Student: The target is an archaeal MIP18 family-like domain-containing protein.

Target sequence: MPTEKEVIAALKQIIDPHSNISVYEMGLISELKVSKSSVSLTFRPTSQFCPLGVQLAHNIQRRLKQLKGTEKADVKVIGHVHEQMINKSLSEV

Starting nanobody sequence: EVQLVESGGGLVQAGGSLRLFCAASGFTFRYNSDSWLRQAPGKRREWVALIDDDGDTKYADSVKDRFTISRDNAKNTVSLQMNSLKPEDTAIYFCARLVIYIGGELVTAGYYWGQGTQVTVSS

The predicted pose of the binder on its target:
């Protein structure tokens, strides 16, 4: 079972390349929920047009799925012009 | 890579119509979303219309029911039909394409846009 502490530690390792600060420390993560075998969160990239927001969202999902006891990682993107397609790509990985 | 070239801009009287075209070249992927943006003098660039990879469309409230985005995948073109034009529609119009590629664990994304085409609506 993942813990909130383990999830936050993983998020602190994911660096936004524009700022060189983690996505967690930049305040880009909200609605973090940790349950028995799943983690969900909302990610707001810093730019509504930037494709790096796409790469970061997928990196977050992949890192969370790698945590011990995590079967599901639900990452929802908001604040991007193309968020519907980005969220579709996250659900199909 | 992907290249986008806009055309069809010009001067038109209020109430008139224009059709913008965007010729795209280069690779297409499963996740292709096309859009039109515009930037009026002294204002921030704003989103106007979008057509996603499934063909679903969205419009900014300011252009809803007046503008129609469409895409011809065979010709790799995107168009914007603009009807009932108003002076406040005066702007440089840009087409843009977001692509996402997923190869196993590798995810890459590209966002491409053209140089823009001027639309001027006179009263």
């Amino acid at each position: 079972m993942p813990t909130e502490k383990e999830v936050i530690a993983a998020l602190k390792q994911i660096i936004d390349p524009h700022s060189n600060i983690s996505v967690y420390e930049m305040g880009l993560i909200s609605e973090l929920k940790v349950s028995k075998s799943s983690v969900s969160l909302t990610f707001r990239p810093t730019s509504q047009f930037c494709p790096l927001g796409v790469q970061l969202a997928h990196n977050i999902q992949r890192r969370l799925k790698q945590l011990k006891g995590t079967e599901k990682a639900d990452v929802k993107v908001i604040g991007h012009v193309h968020e519907q397609m980005i969220n579709k790509s996250l659900s199909e990985v | 890579e992907v290249q986008l070239v806009e055309s069809g801009g010009g001067l038109v009287q209020a109430g008139g119509s224009l059709r913008l075209f965007c010729a795209a070249s280069g690779f297409t992927f499963r996740y292709n979303s096309d859009s039109w943006l515009r930037q009026a003098p002294g204002k921030r660039r704003e989103w106007v219309a979008l057509i996603d990879d499934d063909g679903d469309t969205k419009y900014a409230d300011s252009v809803k029911d007046r503008f129609t985005i469409s895409r011809d995948n065979a010709k790799n073109t995107v168009s914007l039909q603009m009807n009932s034009l108003k002076p406040e529609d005066t702007a440089i119009y840009f087409c843009a394409r977001l692509v996402i590629y997923i190869g196993g664990e590798l995810v890459t994304a590209g966002y491409y846009w053209g140089q823009g085409t001027q639309v001027t609506v006179s009263s």

Tutor: All structures and effects on binding described here are computed predictions, not laboratory measurements.

Student: Numbering each chain sequentially, what does L98N in the binder's CDR3 do?

Tutor: It causes a large predicted loss. Leu98 sits against the target's Pro51, His82, Met85 and Ile86, and with asparagine the binder cannot be placed reliably. A polar amide probably suits this mostly greasy patch poorly.

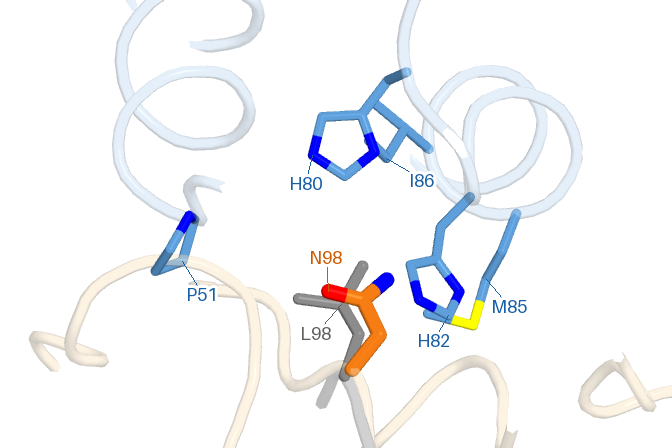
L98N laid onto the earlier pose, with the old side chain gray, the new one orange, and target Pro51, His82, Met85 and Ile86 blue. In every panel, a dashed line is a polar contact in that particular model; the description keeps to bonds found in a majority of the models.

Student: What about D54E in CDR2?

Tutor: The prediction is essentially unchanged. Either acid forms a salt bridge with the target's Lys88, so the extra length seems unimportant. The baseline keeps Asp54.

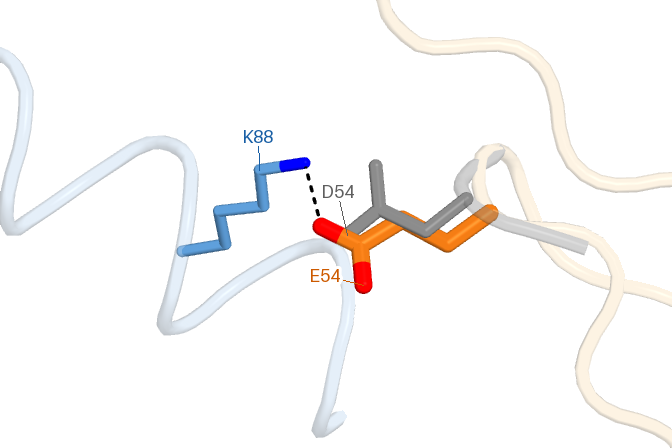
D54E beside target Lys88.

Student: And Y31H/L98G?

Tutor: That pair gives a large predicted loss. Tyr31 in CDR1 normally lies along the target's Met85, Lys88, Ser89 and Glu92, hydrogen bonding to the last. Histidine shrinks that ring, glycine removes the side chain at 98, and no dependable pose remains. Either edit could be responsible.

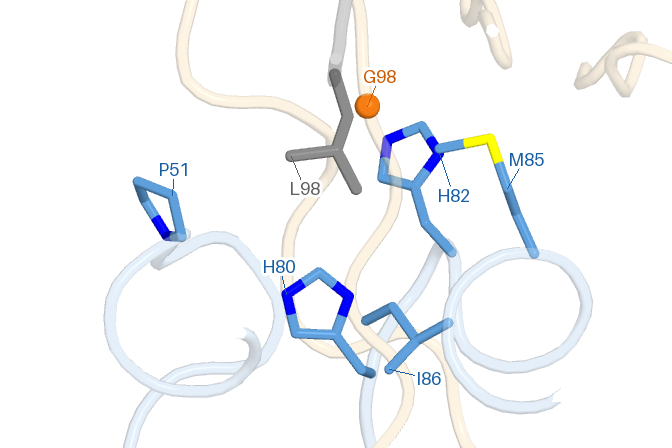
L98G laid onto the earlier pose, near target Pro51, His82, Met85 and Ile86.

Student: How does I100T in CDR3 fare?

Tutor: The predicted loss is large. Ile100 nestles against the target's Val54, Met85 and Ile86, while threonine leaves the docking uncertain. It keeps the branched shape but is smaller and carries a hydroxyl, likely a poor match for these nonpolar neighbours.

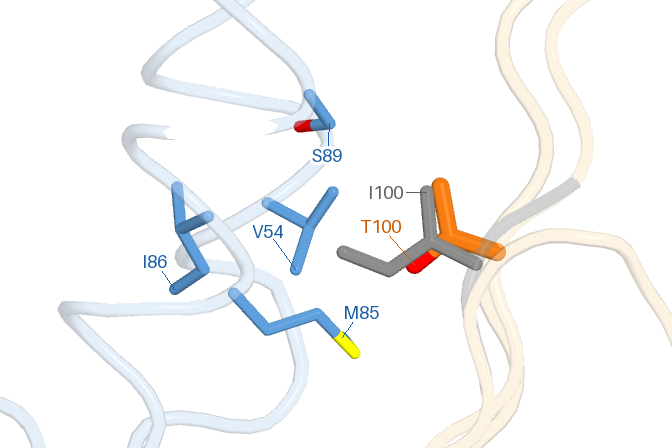
I100T among target Val54, Met85, Ile86 and Ser89.

Student: What happens with K58R in CDR2?

Tutor: Predicted binding stays about level. The binder's Lys58 has no consistent partner, and arginine only grazes the target's Val81 and Gln84, apparently too lightly to matter. Lysine stays.

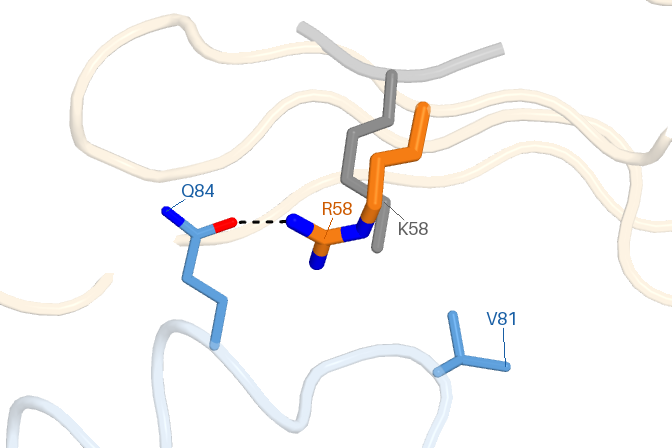
K58R near target Val81 and Gln84.

Student: The next round is S33Q/K58H. What is the result?

Tutor: A large predicted loss, with no trustworthy pose. Ser33 in CDR1 fits against the target's His82 and Met85 and hydrogen bonds to that histidine. Glutamine may be too long for the space, though its effect cannot be separated from that of K58H.

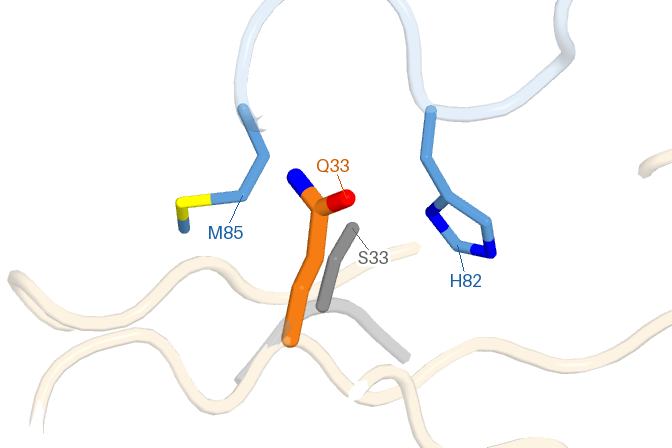
S33Q beside target His82 and Met85.

Student: What about Y31F/L98F?

Tutor: This brings a large predicted gain and becomes the baseline. Phe98 keeps the target's Pro51, His82 and Met85 as neighbours, gives up Ile86 and reaches Val54 and His80. Phe31 packs as tyrosine does but lacks the hydrogen bond to target Glu92.

Elsewhere, the binder's Lys58 and Tyr111 gain hydrogen bonds to the target backbone at Val81 and Phe49 respectively, while its Leu37 and Leu50 lose some packing. This round alone cannot divide the credit between the edits.

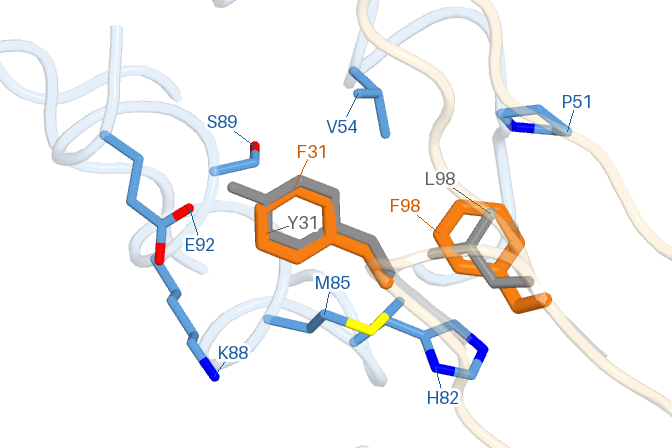
Y31F/L98F with target Pro51, Val54, His82, Met85, Lys88 and Glu92.

Student: And F31Y, putting the tyrosine back?

Tutor: It yields a predicted gain and is carried forward. The ring keeps its neighbours, and the restored hydrogen bond to target Glu92 is the likely benefit. The baseline now differs from the start only by L98F, which isolates that edit as a large predicted gain. The broader ring probably fills its patch better than leucine.

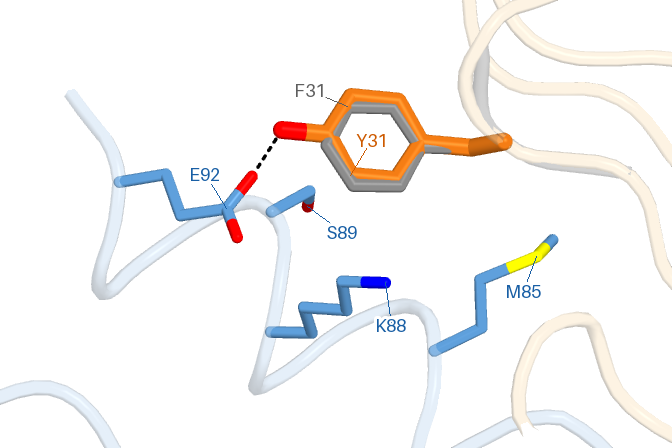
F31Y alongside target Met85, Lys88, Ser89 and Glu92.

Student: What does N32S in CDR1 do?

Tutor: It makes no appreciable difference to the prediction. Both residues merely brush the target's Met85, suggesting a marginal role, although nearby packing shifts a little. Asn32 remains.

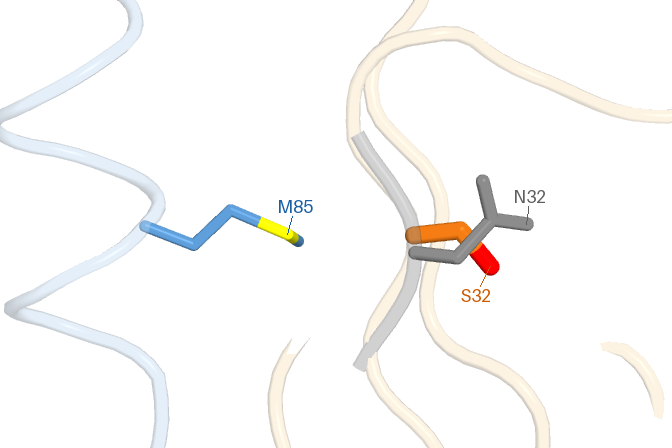
N32S near target Met85.

Student: How about L50W in CDR2?

Tutor: A large loss is predicted. Leu50 rests on the target's Val81. Tryptophan touches both Val81 and Phe49, but the binder adopts a different pose, perhaps because the bulky ring does not fit the original arrangement.

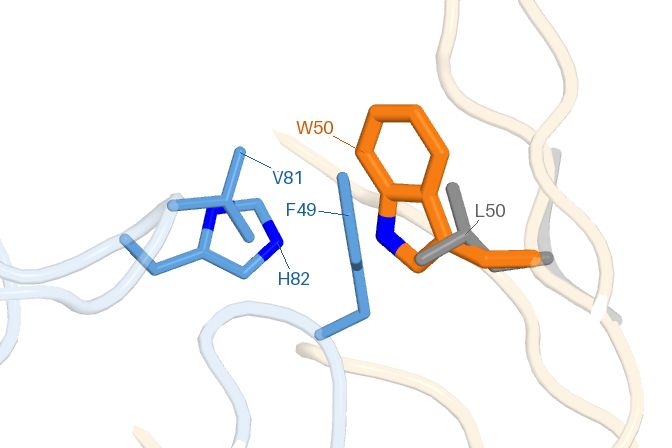
L50W with the old binder laid onto the new pose, near target Phe49, Val81 and His82.

Student: What comes of Y31N/F98V?

Tutor: Together they produce a large predicted loss, and the binder's placement becomes unclear. Two rings that contact the target's Met85 and its surroundings give way to much smaller side chains. Lost packing is a plausible cause, but neither edit is tested alone.

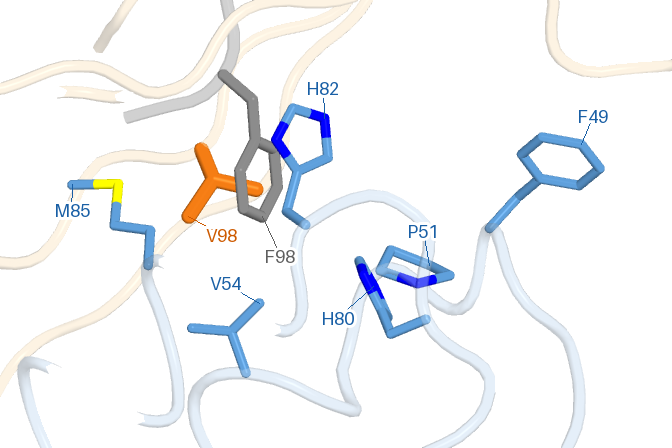
F98V among target Pro51, Val54, His80, His82 and Met85.

Student: And V107L in CDR3?

Tutor: Modest as the edit looks, it is a large predicted loss. Both side chains lean on the target's His58, while the binder's Glu105 stops packing against target Arg62. Those contacts do not readily explain so big an effect.

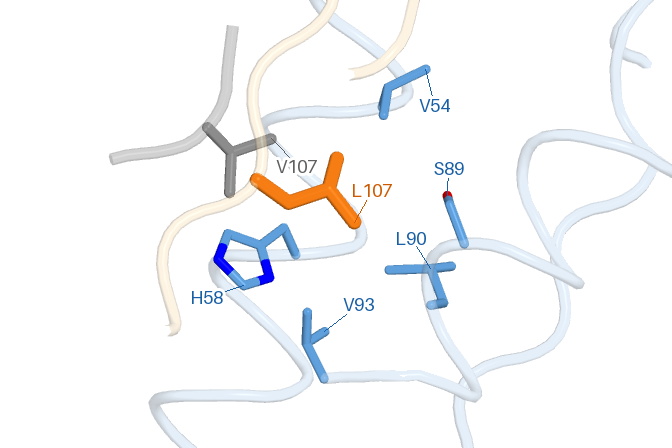
V107L with target Val54, His58, Ser89, Leu90 and Val93.

Student: What about R30K in CDR1?

Tutor: The prediction holds steady. Lysine preserves the positive charge and the salt bridge to the target's Glu92, with small packing changes nearby. The baseline keeps Arg30.

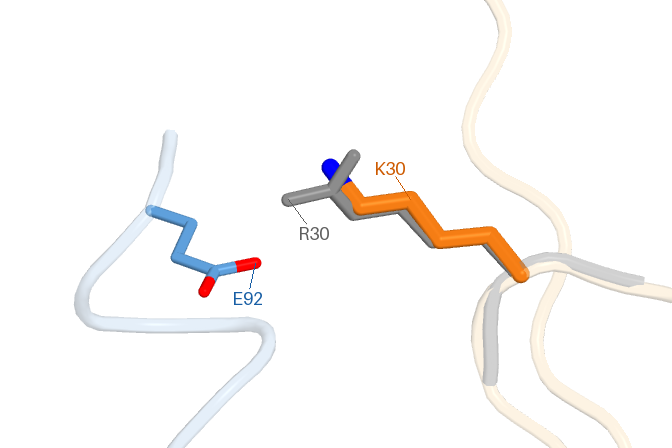
R30K beside target Glu92.

Student: And reversing that charge with R30D?

Tutor: Again there is no clear predicted change, so arginine stays. Aspartate loses the salt bridge to target Glu92 and finds no lasting contact. The bridge therefore seems to contribute little, as is common for charge pairs exposed to water.

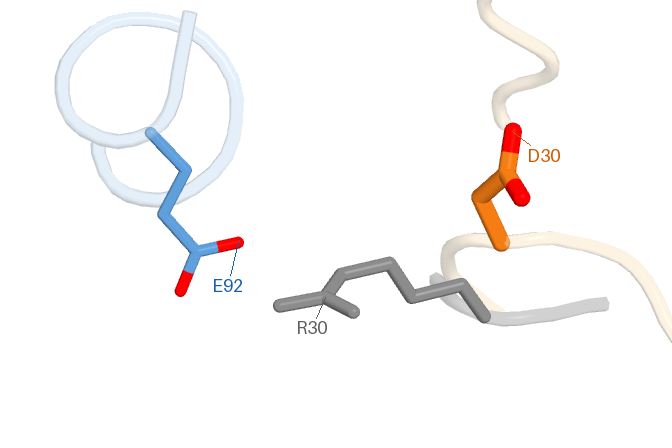
R30D with target Glu92.

Student: How does S33H/V107W turn out?

Tutor: It ends in a large predicted loss, without a credible pose. Rings replace the small serine beside the target's His82 and Met85 and the valine against its His58. Crowding at either site could account for this.

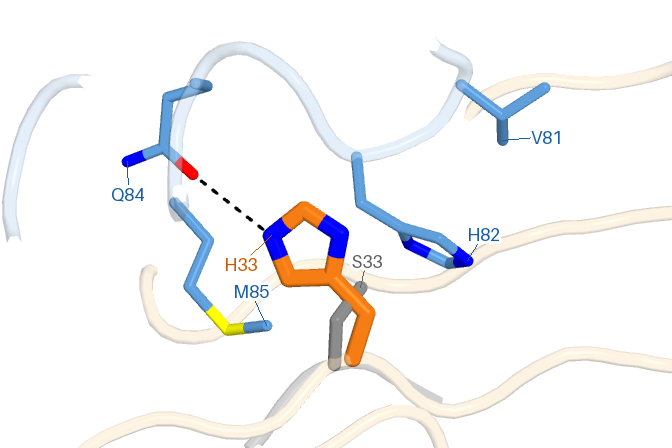
S33H near target Val81, His82, Gln84 and Met85.

Student: What does D56H in CDR2 do?

Tutor: There is a predicted gain, and this becomes the baseline. Asp56 already hydrogen bonds to the target's Gln84. Histidine also makes such a bond and packs against the glutamine as well, which probably explains the benefit.

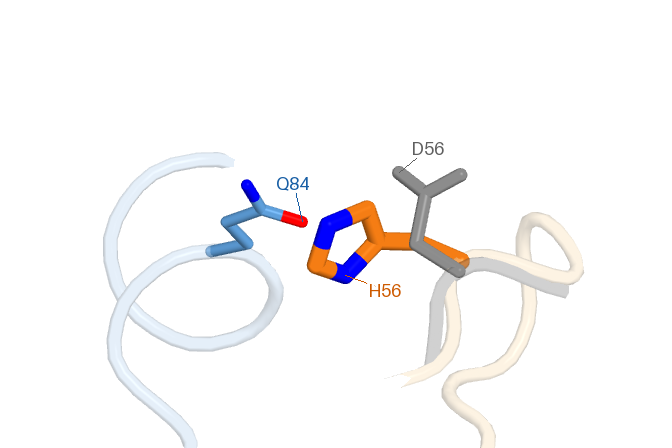
D56H beside target Gln84.

Student: And D53Q, in the same loop?

Tutor: That is a predicted loss. Glutamine still touches the target's Met85 but cannot form aspartate's salt bridge with Lys88. The binder's His56 also loses its hydrogen bond to target Gln84, and its Tyr31 no longer packs against target Glu92. The charge may help hold this stretch of the interface in place.

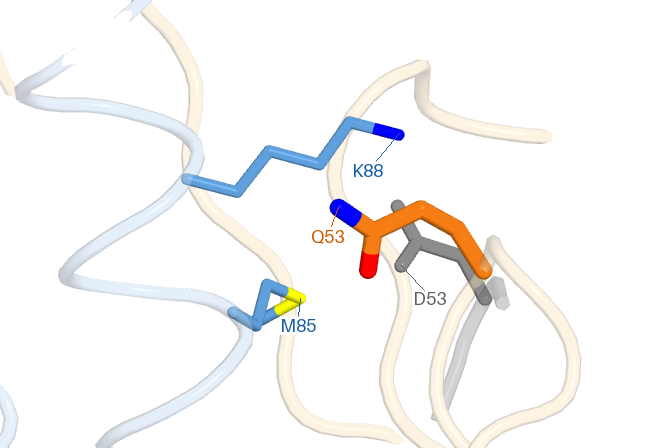
D53Q near target Met85 and Lys88.

Student: Which design comes out best overall?

Tutor: The one carrying D56H/L98F. It shows a large predicted gain over the start, and its interface is modelled with confidence.

Final sequence: EVQLVESGGGLVQAGGSLRLFCAASGFTFRYNSDSWLRQAPGKRREWVALIDDDGHTKYADSVKDRFTISRDNAKNTVSLQMNSLKPEDTAIYFCARFVIYIGGELVTAGYYWGQGTQVTVSS

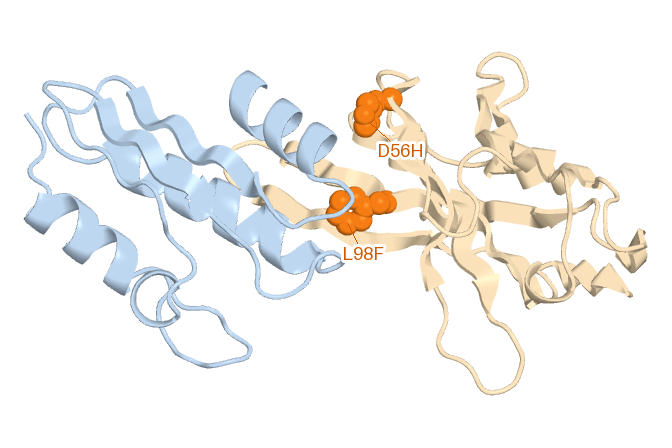
The whole final complex, with the target pale blue, the binder pale orange, and the binder's His56 and Phe98 side chains as orange spheres.

Student: So what does this target want from a binder?

Tutor: The predictions favor a hydrophobic core from CDR3: phenylalanine at 98 against the target's Pro51, Val54, His80, His82 and Met85, and isoleucine at 100 against its Val54, Met85 and Ile86. Along the target helix running through Gln84 to Glu92, they favor side chains that combine packing with a polar bond. The binder's Tyr31, Asp53 and His56 do this, bonding to Glu92, Lys88 and Gln84 respectively.

They also favor keeping the binder's Leu50 and Val107, and probably its small Ser33, though that position changes only in paired edits. Binder positions 30, 32 and 54 tolerate the substitutions tried, and 58 accepts arginine. The things to avoid are small or polar residues at 98 and 100, extra bulk at 50 and 107, and removal of the negative charge at 53.